The target is a bacterial SRPBCC family protein.

Target sequence: MSDDGQLGTDTVVRFERVLPGPIERVWAYLTTSAHLAGWLGEGTIEPRAGGAVDIGKGHIRGIVTQWKPPRLLAYTWNVFGPDDVESPFPESYVMIELKPHGDDVLLTLTHRPILAGFEGLTRTGWHTLLDMLGALLRGEEPEPRQVLMERNRLRYGVEKLPG

Starting minibinder sequence: MSKKEEKLKDLKNVVKKTMAIHLKKHPEISEERREEIVEEATEELMEEQGEQIADELVDPLMDKEQPDLIKKKVLEFLRKNYGIN

Folding the sequences together gives this model.
Amino acid sequence: MSDDGQLGTDTVVRFERVLPGPIERVWAYLTTSAHLAGWLGEGTIEPRAGGAVDIGKGHIRGIVTQWKPPRLLAYTWNVFGPDDVESPFPESYVMIELKPHGDDVLLTLTHRPILAGFEGLTRTGWHTLLDMLGALLRGEEPEPRQVLMERNRLRYGVEKLPG
Amino acid sequence: MSKKEEKLKDLKNVVKKTMAIHLKKHPEISEERREEIVEEATEELMEEQGEQIADELVDPLMDKEQPDLIKKKVLEFLRKNYGIN
């Protein structure tokens, strides 16, 4: 049925976290290079729709699709390995929304589409990164990323690959 | 399509693109021949190792070691079966 429209479903990873406010501080942690380095990785997010996203020295590259401070940040997500000039992985989309939650902030993150077979690792990765973000916002020293990744892969039943 | 078939279809697409990207580094091979190799090698690798690679898969948030797994499998396969380094 190559010419016909097809029905499908996308796998979405979704997280909700209640974080200390104010909402503008949470926004700064999502968008400012100095803060990003503490949880997501070294990188930049240009502050406008169409702005470039570069996280992990070219490991993740994308374009900002929504920029509505302090409430909505969305960008594309393209995974590059070392020395790649093109990503072999399909593009995906991250959306982060902030809402007041009493004296706190409710953060909602979605990432879609998630390739079949990658659900556990994607859940592990975002769980880890959001734990680190939460610790930073609470004024705590986050546990090392590797320690959190190991604990969270076990939480989601992910078997560690050799090598 | 079952979840298993979806996983293998998604993996095949990544393998195919990984093959194509690597073969661009070999301009001594004609474009037509590179395309033939990409199609043939992708089918062969997926038939031989597709389920095993799917079990070892790397996610989109991957650390640096995980993106290299598929690339390593592709490079090893091309070297062994096509003499392409």
């Amino acid at each position: 049925m190559s010419d016909d429209g097809q029905l499908g479903t996308d796998t979405v990873v979704r997280f909700e976290r209640v974080l200390p406010g104010p909402i503008e501080r949470v926004w700064a942690y999502l968008t400012t290079s100095a803060h990003l380095a503490g949880w997501l990785g070294e990188g930049t997010i240009e502050p406008r729709a169409g702005g470039a996203v570069d996280i992990g020295k070219g490991h993740i590259r994308g374009i900002v699709t929504q920029w509505k401070p302090p409430r909505l940040l969305a960008y594309t997500w393209n995974v590059f390995g070392p020395d790649d000039v093109e990503s072999p992985f399909p593009e995906s989309y991250v959306m982060i929304e902030l809402k007041p939650h009493g004296d706190d902030v409710l953060l909602t993150l979605t990432h879609r589409p998630i390739l079949a077979g990658f659900e556990g690792l994607t859940r592990t990765g975002w769980h880890t990164l959001l734990d680190m973000l939460g610790a930073l916002l609470r004024g705590e020293e986050p546990e090392p990323r590797q320690v959190l990744m190991e604990r969270n892969r076990l939480r989601y039943g992910v078997e560690k690959l050799p090598g | 399509m079952s979840k298993k078939e979806e996983k293998l279809k998604d993996l095949k697409n990544v393998v195919k693109k990984t093959m194509a990207i690597h073969l661009k580094k070999h301009p001594e091979i004609s474009e037509e021949r590179r395309e033939e190799i990409v199609e043939e090698a992708t089918e062969e690798l997926m038939e031989e190792q597709g389920e095993q690679i799917a079990d070892e898969l790397v996610d989109p948030l991957m650390d640096k070691e995980q993106p290299d797994l598929i690339k390593k499998k592709v490079l090893e396969f091309l070297r062994k079966n096509y003499g392409i380094n």

All structures and effects described here come from computational prediction, and none is an experimental measurement.

The first design, K17F/V58A/L69V, is a much poorer predicted binder than the start and has no reliable placement on the target. In the starting binder, Lys17 on helix 1 hydrogen-bonds to the backbone of target Ser87 and lies against Pro88. Phenylalanine cannot donate that bond, although the other replacements, at positions with little target contact, may also contribute.

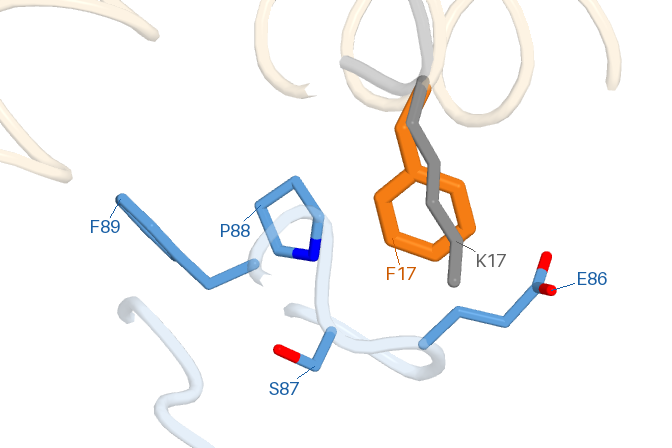
K17F is overlaid on the starting pose near target Ser87 and Pro88, with the old side chain gray, the new one orange and target residues blue. The close-ups each come from a single predicted structure, whose polar contacts are dashed; only those that persist from model to model count as bonds in the text.

With K17L/L69F, computed binding also drops sharply, and the pose is uncertain. Leucine likewise lacks the amino group that reaches target Ser87. Binder position 69 on helix 3 has no steady target contact but changes in both designs, so Lys17 is not isolated as the cause.

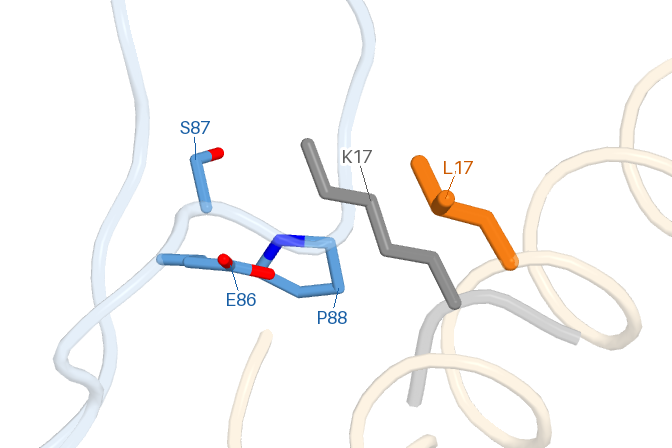
K17L is shown beside target Glu86, Ser87 and Pro88.

V58M/D63Y leaves predicted binding about the same, and the start remains the running best. Both binder positions previously only graze the target. Met58 now meets target Leu161 and Tyr63 meets target Met149, while binder Leu61 loses target Gly125, so the changes may offset each other.

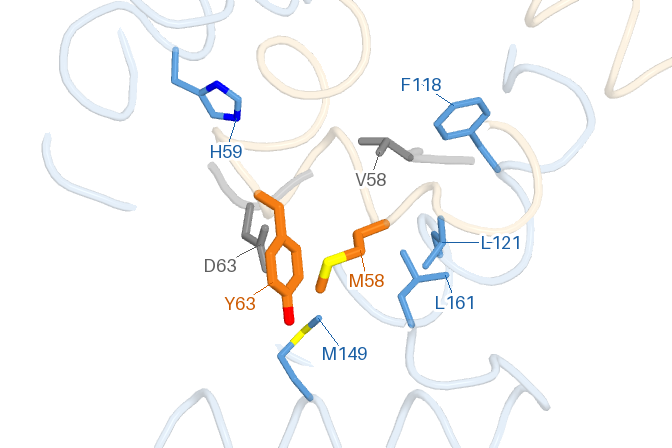
V58M and D63Y are shown with target His59, Met149 and Leu161.

The predicted effect of D10R/K24R/E56Y is strongly negative, with no dependable pose. Binder Asp10 originally rests against target Leu115 and hydrogen-bonds to the Ala116 backbone, and binder Lys24 pairs with target Glu86. Arg24 keeps its charge, whereas Arg10 cannot accept a backbone hydrogen bond and is the more plausible cause.

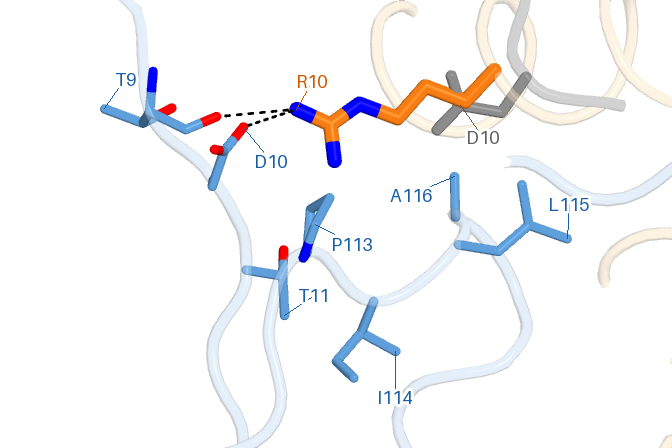
D10R is shown near target Ile114, Leu115 and Ala116.

I21R/M62Y makes predicted binding far weaker and leaves the placement unresolved. A long, charged side chain replaces binder Ile21, whose compact hydrocarbon fits against target Glu86 and Pro88. Met62, in the binder's loop, has no steady contact to lose, although tyrosine could crowd its surroundings.

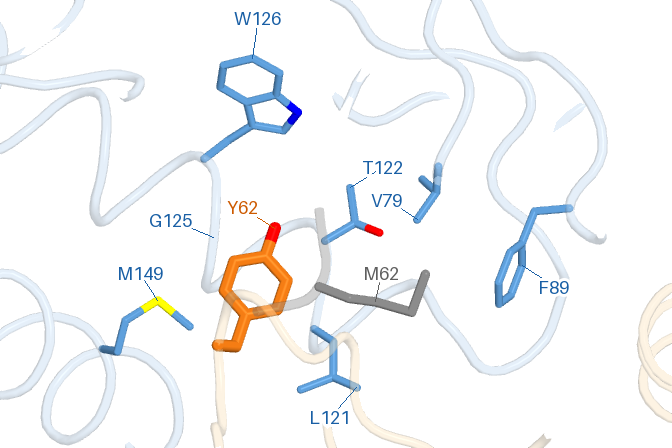
M62Y is overlaid on the starting pose near target Val79, Leu121 and Trp126.

For I21V/K71A, computed binding goes down steeply, again without a trustworthy pose. Valine shortens the binder's reach toward target Pro88. Alanine removes the helix 3 lysine that hydrogen-bonds to the target Pro82 backbone and forms a salt bridge with Asp84. Either loss could matter.

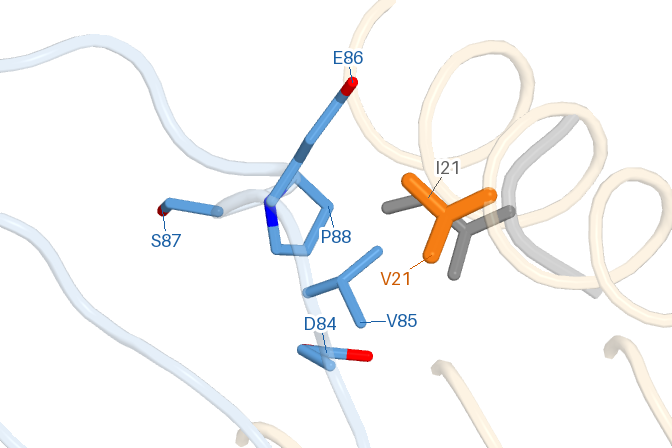
I21V is shown beside target Glu86, Ser87 and Pro88.

D55E/P67F is a far better predicted binder and becomes the running best. On helix 3, binder Pro67 contacts only target Gly81, whereas Phe67 spreads across Phe80, Gly81, Pro88 and Phe89. Covering this largely nonpolar patch probably accounts for much of the gain. However, binder Glu55 also makes firmer contact with target Leu161, and binder Asp59 gains a salt bridge with target Arg145.

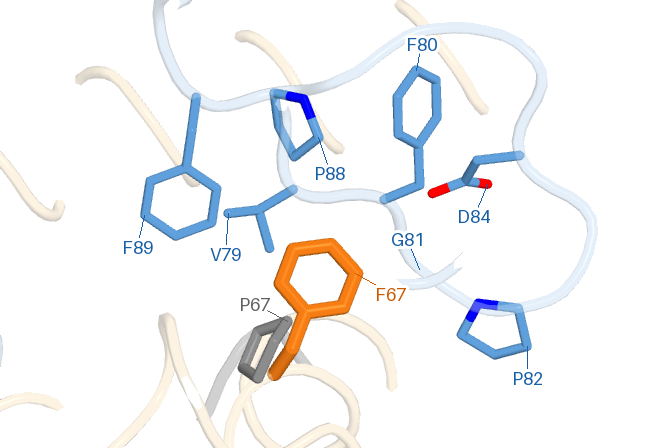
P67F is shown among target Phe80, Gly81, Pro88 and Phe89.

Against this running best, K17D/E55A/I70V has a large negative predicted effect and cannot be placed reliably. Binder Asp17 would bring a negative charge near target Pro88 and the acidic Glu86. Ala55 removes most of the side chain that meets target Leu161, and Val70 trims a marginal contact with target Phe89.

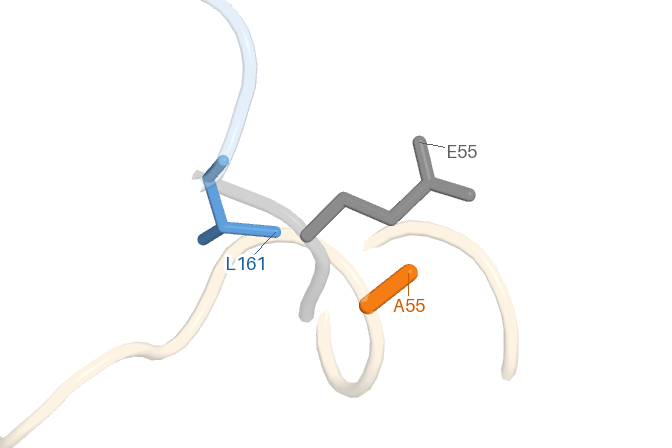
E55A is shown next to target Leu161.

Predicted binding is much weaker with V14M/I21N. Binder Met14 retains valine's contacts with target Pro88 and Phe89. Binder Asn21 hydrogen-bonds to the target Glu86 backbone but gives up isoleucine's fit against Glu86, Ser87 and Pro88, suggesting that a polar bond is a poor substitute here.

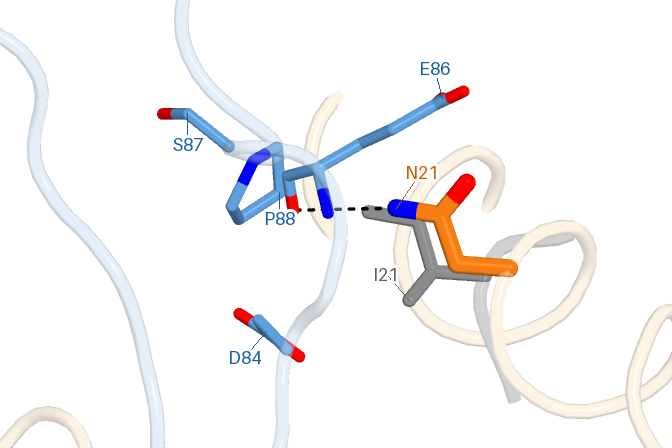
I21N is shown with target Glu86, Ser87 and Pro88.

E55H/L57V, both on helix 2, lowers computed binding. His55 only brushes target Leu161, where glutamate sits firmly, and Val57 remains as peripheral as the leucine it replaces. The salt bridge between binder Asp59 and target Arg145 also disappears, consistent with looser seating of this helix.

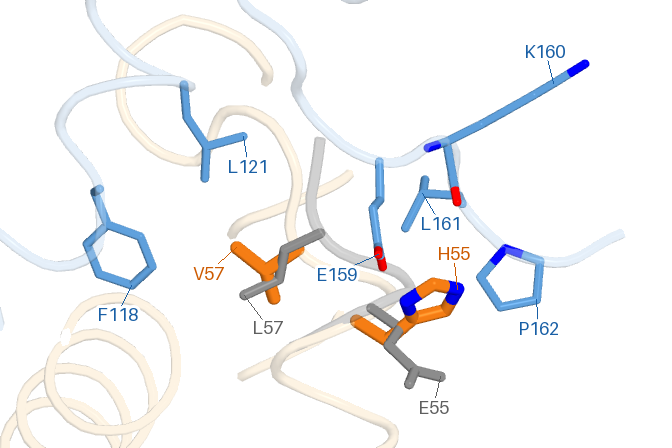
E55H and L57V are shown near target Phe118, Leu121 and Leu161.

With K7L/K64F, computed binding goes up, and this design becomes the running best. Binder Leu7 keeps lysine's contacts with target Gly117 and Phe118 without placing a charge there. On helix 3, Lys64 reaches only target His59, while Phe64 also covers Ile55, Gly56 and Ile60. Both replacements plausibly suit these mostly nonpolar surfaces, and their contributions are not separated.

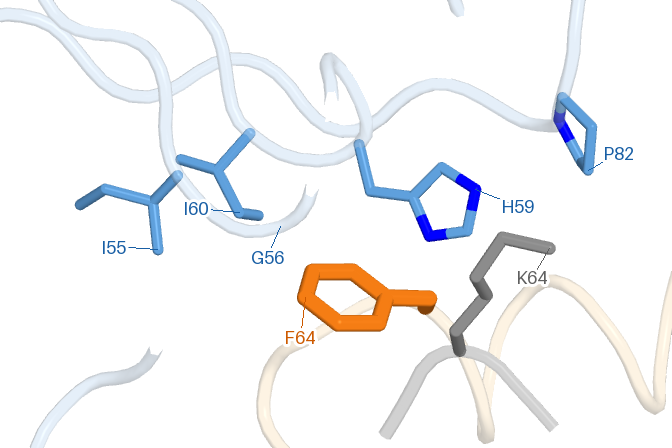
K64F is shown against target Ile55, Gly56, His59 and Ile60.

L7M/I21V is a much poorer predicted binder than the running best. Binder Met7 preserves the contacts with target Gly117 and Phe118, but Val21 retains only target Glu86, losing Ser87 and Pro88. Binder Val14 loses Pro88 too. As with the earlier replacements at position 21, isoleucine's size and shape appear hard to match.

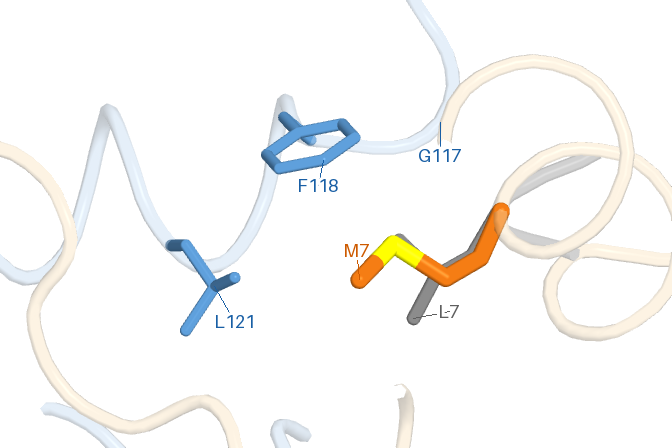
L7M is shown beside target Gly117, Phe118 and Leu121.

D10P/F64V weakens predicted binding greatly. Binder Pro10 still touches the target loop but lacks aspartate's hydrogen bonds to the Ala116 and Gly117 backbone, and proline may distort helix 1. Binder Val64 gains a backbone hydrogen bond to target His59 but no longer covers Ile55, Gly56 or Ile60.

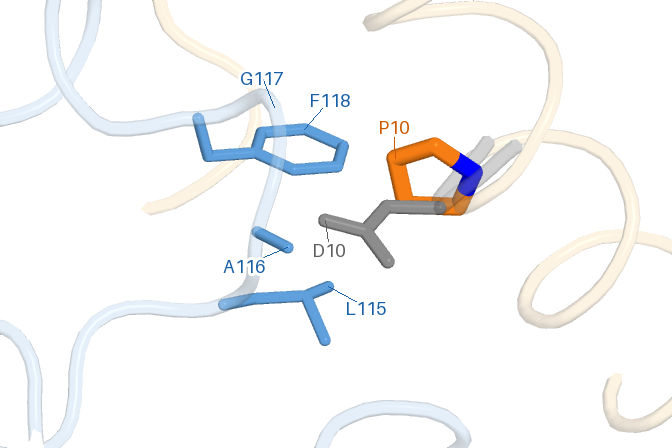
D10P is shown along target Leu115, Ala116, Gly117 and Phe118.

The predicted effect of K3R/V14K is heavily negative, and the pose becomes uncertain. Binder Lys3 lies between target Glu119 and Arg123, and arginine preserves its charge. The likelier problem is binder Lys14, which would push a charge into the nonpolar site that valine occupies against target Pro88, Phe89 and Phe118.

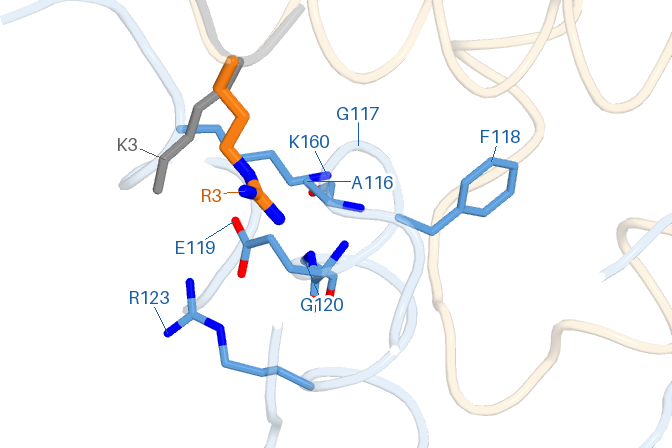
K3R is overlaid on the earlier pose near target Glu119 and Arg123.

Computed binding is essentially unchanged by K25E/F67L, which is not carried forward. Binder Glu25 loses lysine's salt bridge with target Asp84. Leu67 keeps most of phenylalanine's target contacts, exchanging Pro88 for His59. This suggests that position 67 needs hydrophobic bulk more than an aromatic ring, and that the Lys25 bridge is dispensable.

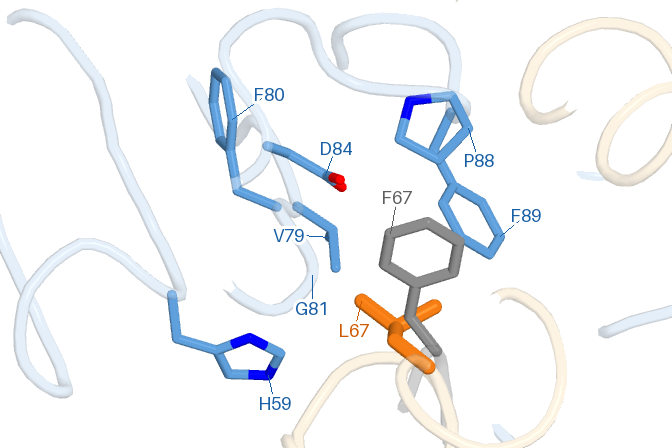
F67L is shown among target His59, Val79, Phe80 and Phe89.

E40K/D59E/L61I gives stronger predicted binding and becomes the running best. In the binder's loop, Leu61 has no steady contact by this stage, whereas Ile61 nestles against target Thr128, Leu129, Arg145 and Met149. Binder Glu59 trades aspartate's contact with Met149 for a salt bridge with target Lys160, and binder Val58 gains a backbone hydrogen bond to target Arg153. Position 40 stays out of contact, so better seating around the loop is the likely explanation.

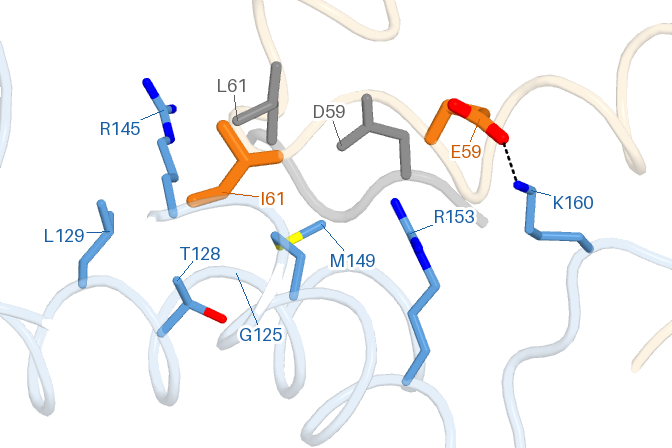
L61I and D59E are shown with target Thr128, Leu129, Met149 and Lys160.

With L11R/E55R, computed binding goes down markedly and the pose shifts. Binder Arg11 improves on leucine's glancing contact with target Phe118 and hydrogen-bonds to the Gly117 backbone. However, binder Arg55 only skims target Pro162, where glutamate rests, and binder Leu7 and Ile21 lose target Phe118 and Ser87, respectively. The new contacts apparently do not compensate for the displacement.

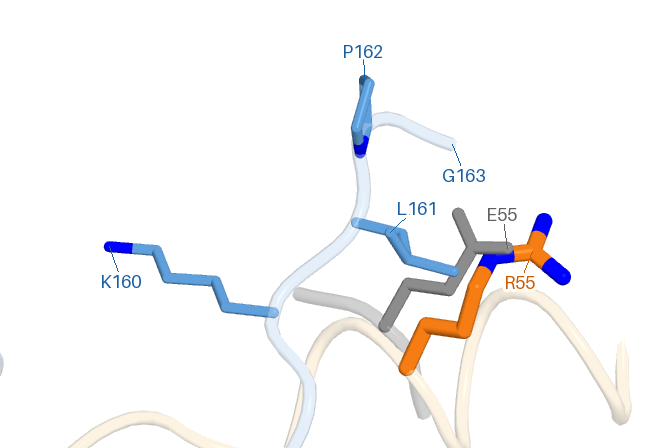
E55R is shown near target Lys160, Leu161 and Pro162.

The best design overall carries K7L/E40K/D55E/D59E/L61I/K64F/P67F. It has a confidently modelled interface and is a far better predicted binder than the start.

Final sequence: MSKKEELLKDLKNVVKKTMAIHLKKHPEISEERREEIVEKATEELMEEQGEQIAEELVEPIMDFEQFDLIKKKVLEFLRKNYGIN

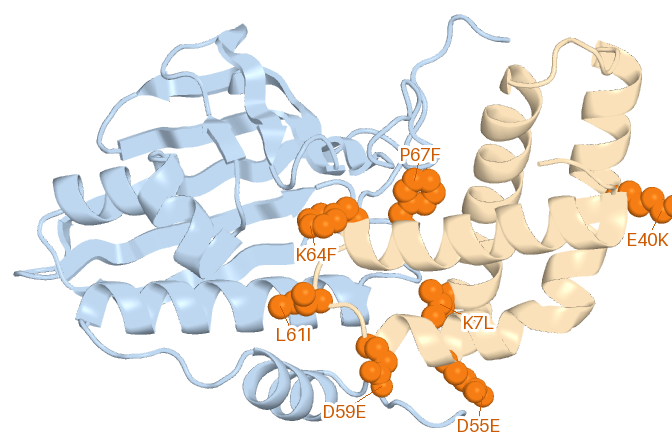
The final complex is shown with the target pale blue, the binder pale orange and side chains that differ from the start as orange spheres.

For this target, the predictions favor broad nonpolar coverage supported by specific polar contacts, although replacements made in groups leave each position's role an inference. On binder helix 1, they favor Leu7 against target Phe118, Asp10 bonded to the target Ala116 and Gly117 backbone, and Val14, Lys17 and Ile21 around target Pro88. In the binder's helix 2 and loop, Glu55 suits target Pro162, Glu59 pairs with target Lys160, and Ile61 fills the site by target Leu129 and Met149. Helix 3 benefits from Phe64 over target His59 and Ile60 and from phenylalanine or leucine at 67 against target Phe80 and Phe89, while its Lys71 pairs with target Asp84.

The predictions disfavor designs that replace binder Asp10, Lys17 or Ile21, put a charge at 14, shrink Phe64 to valine, or exchange Glu55 for alanine, histidine or arginine. They also give little reward for a new hydrogen bond that comes at the expense of existing close packing.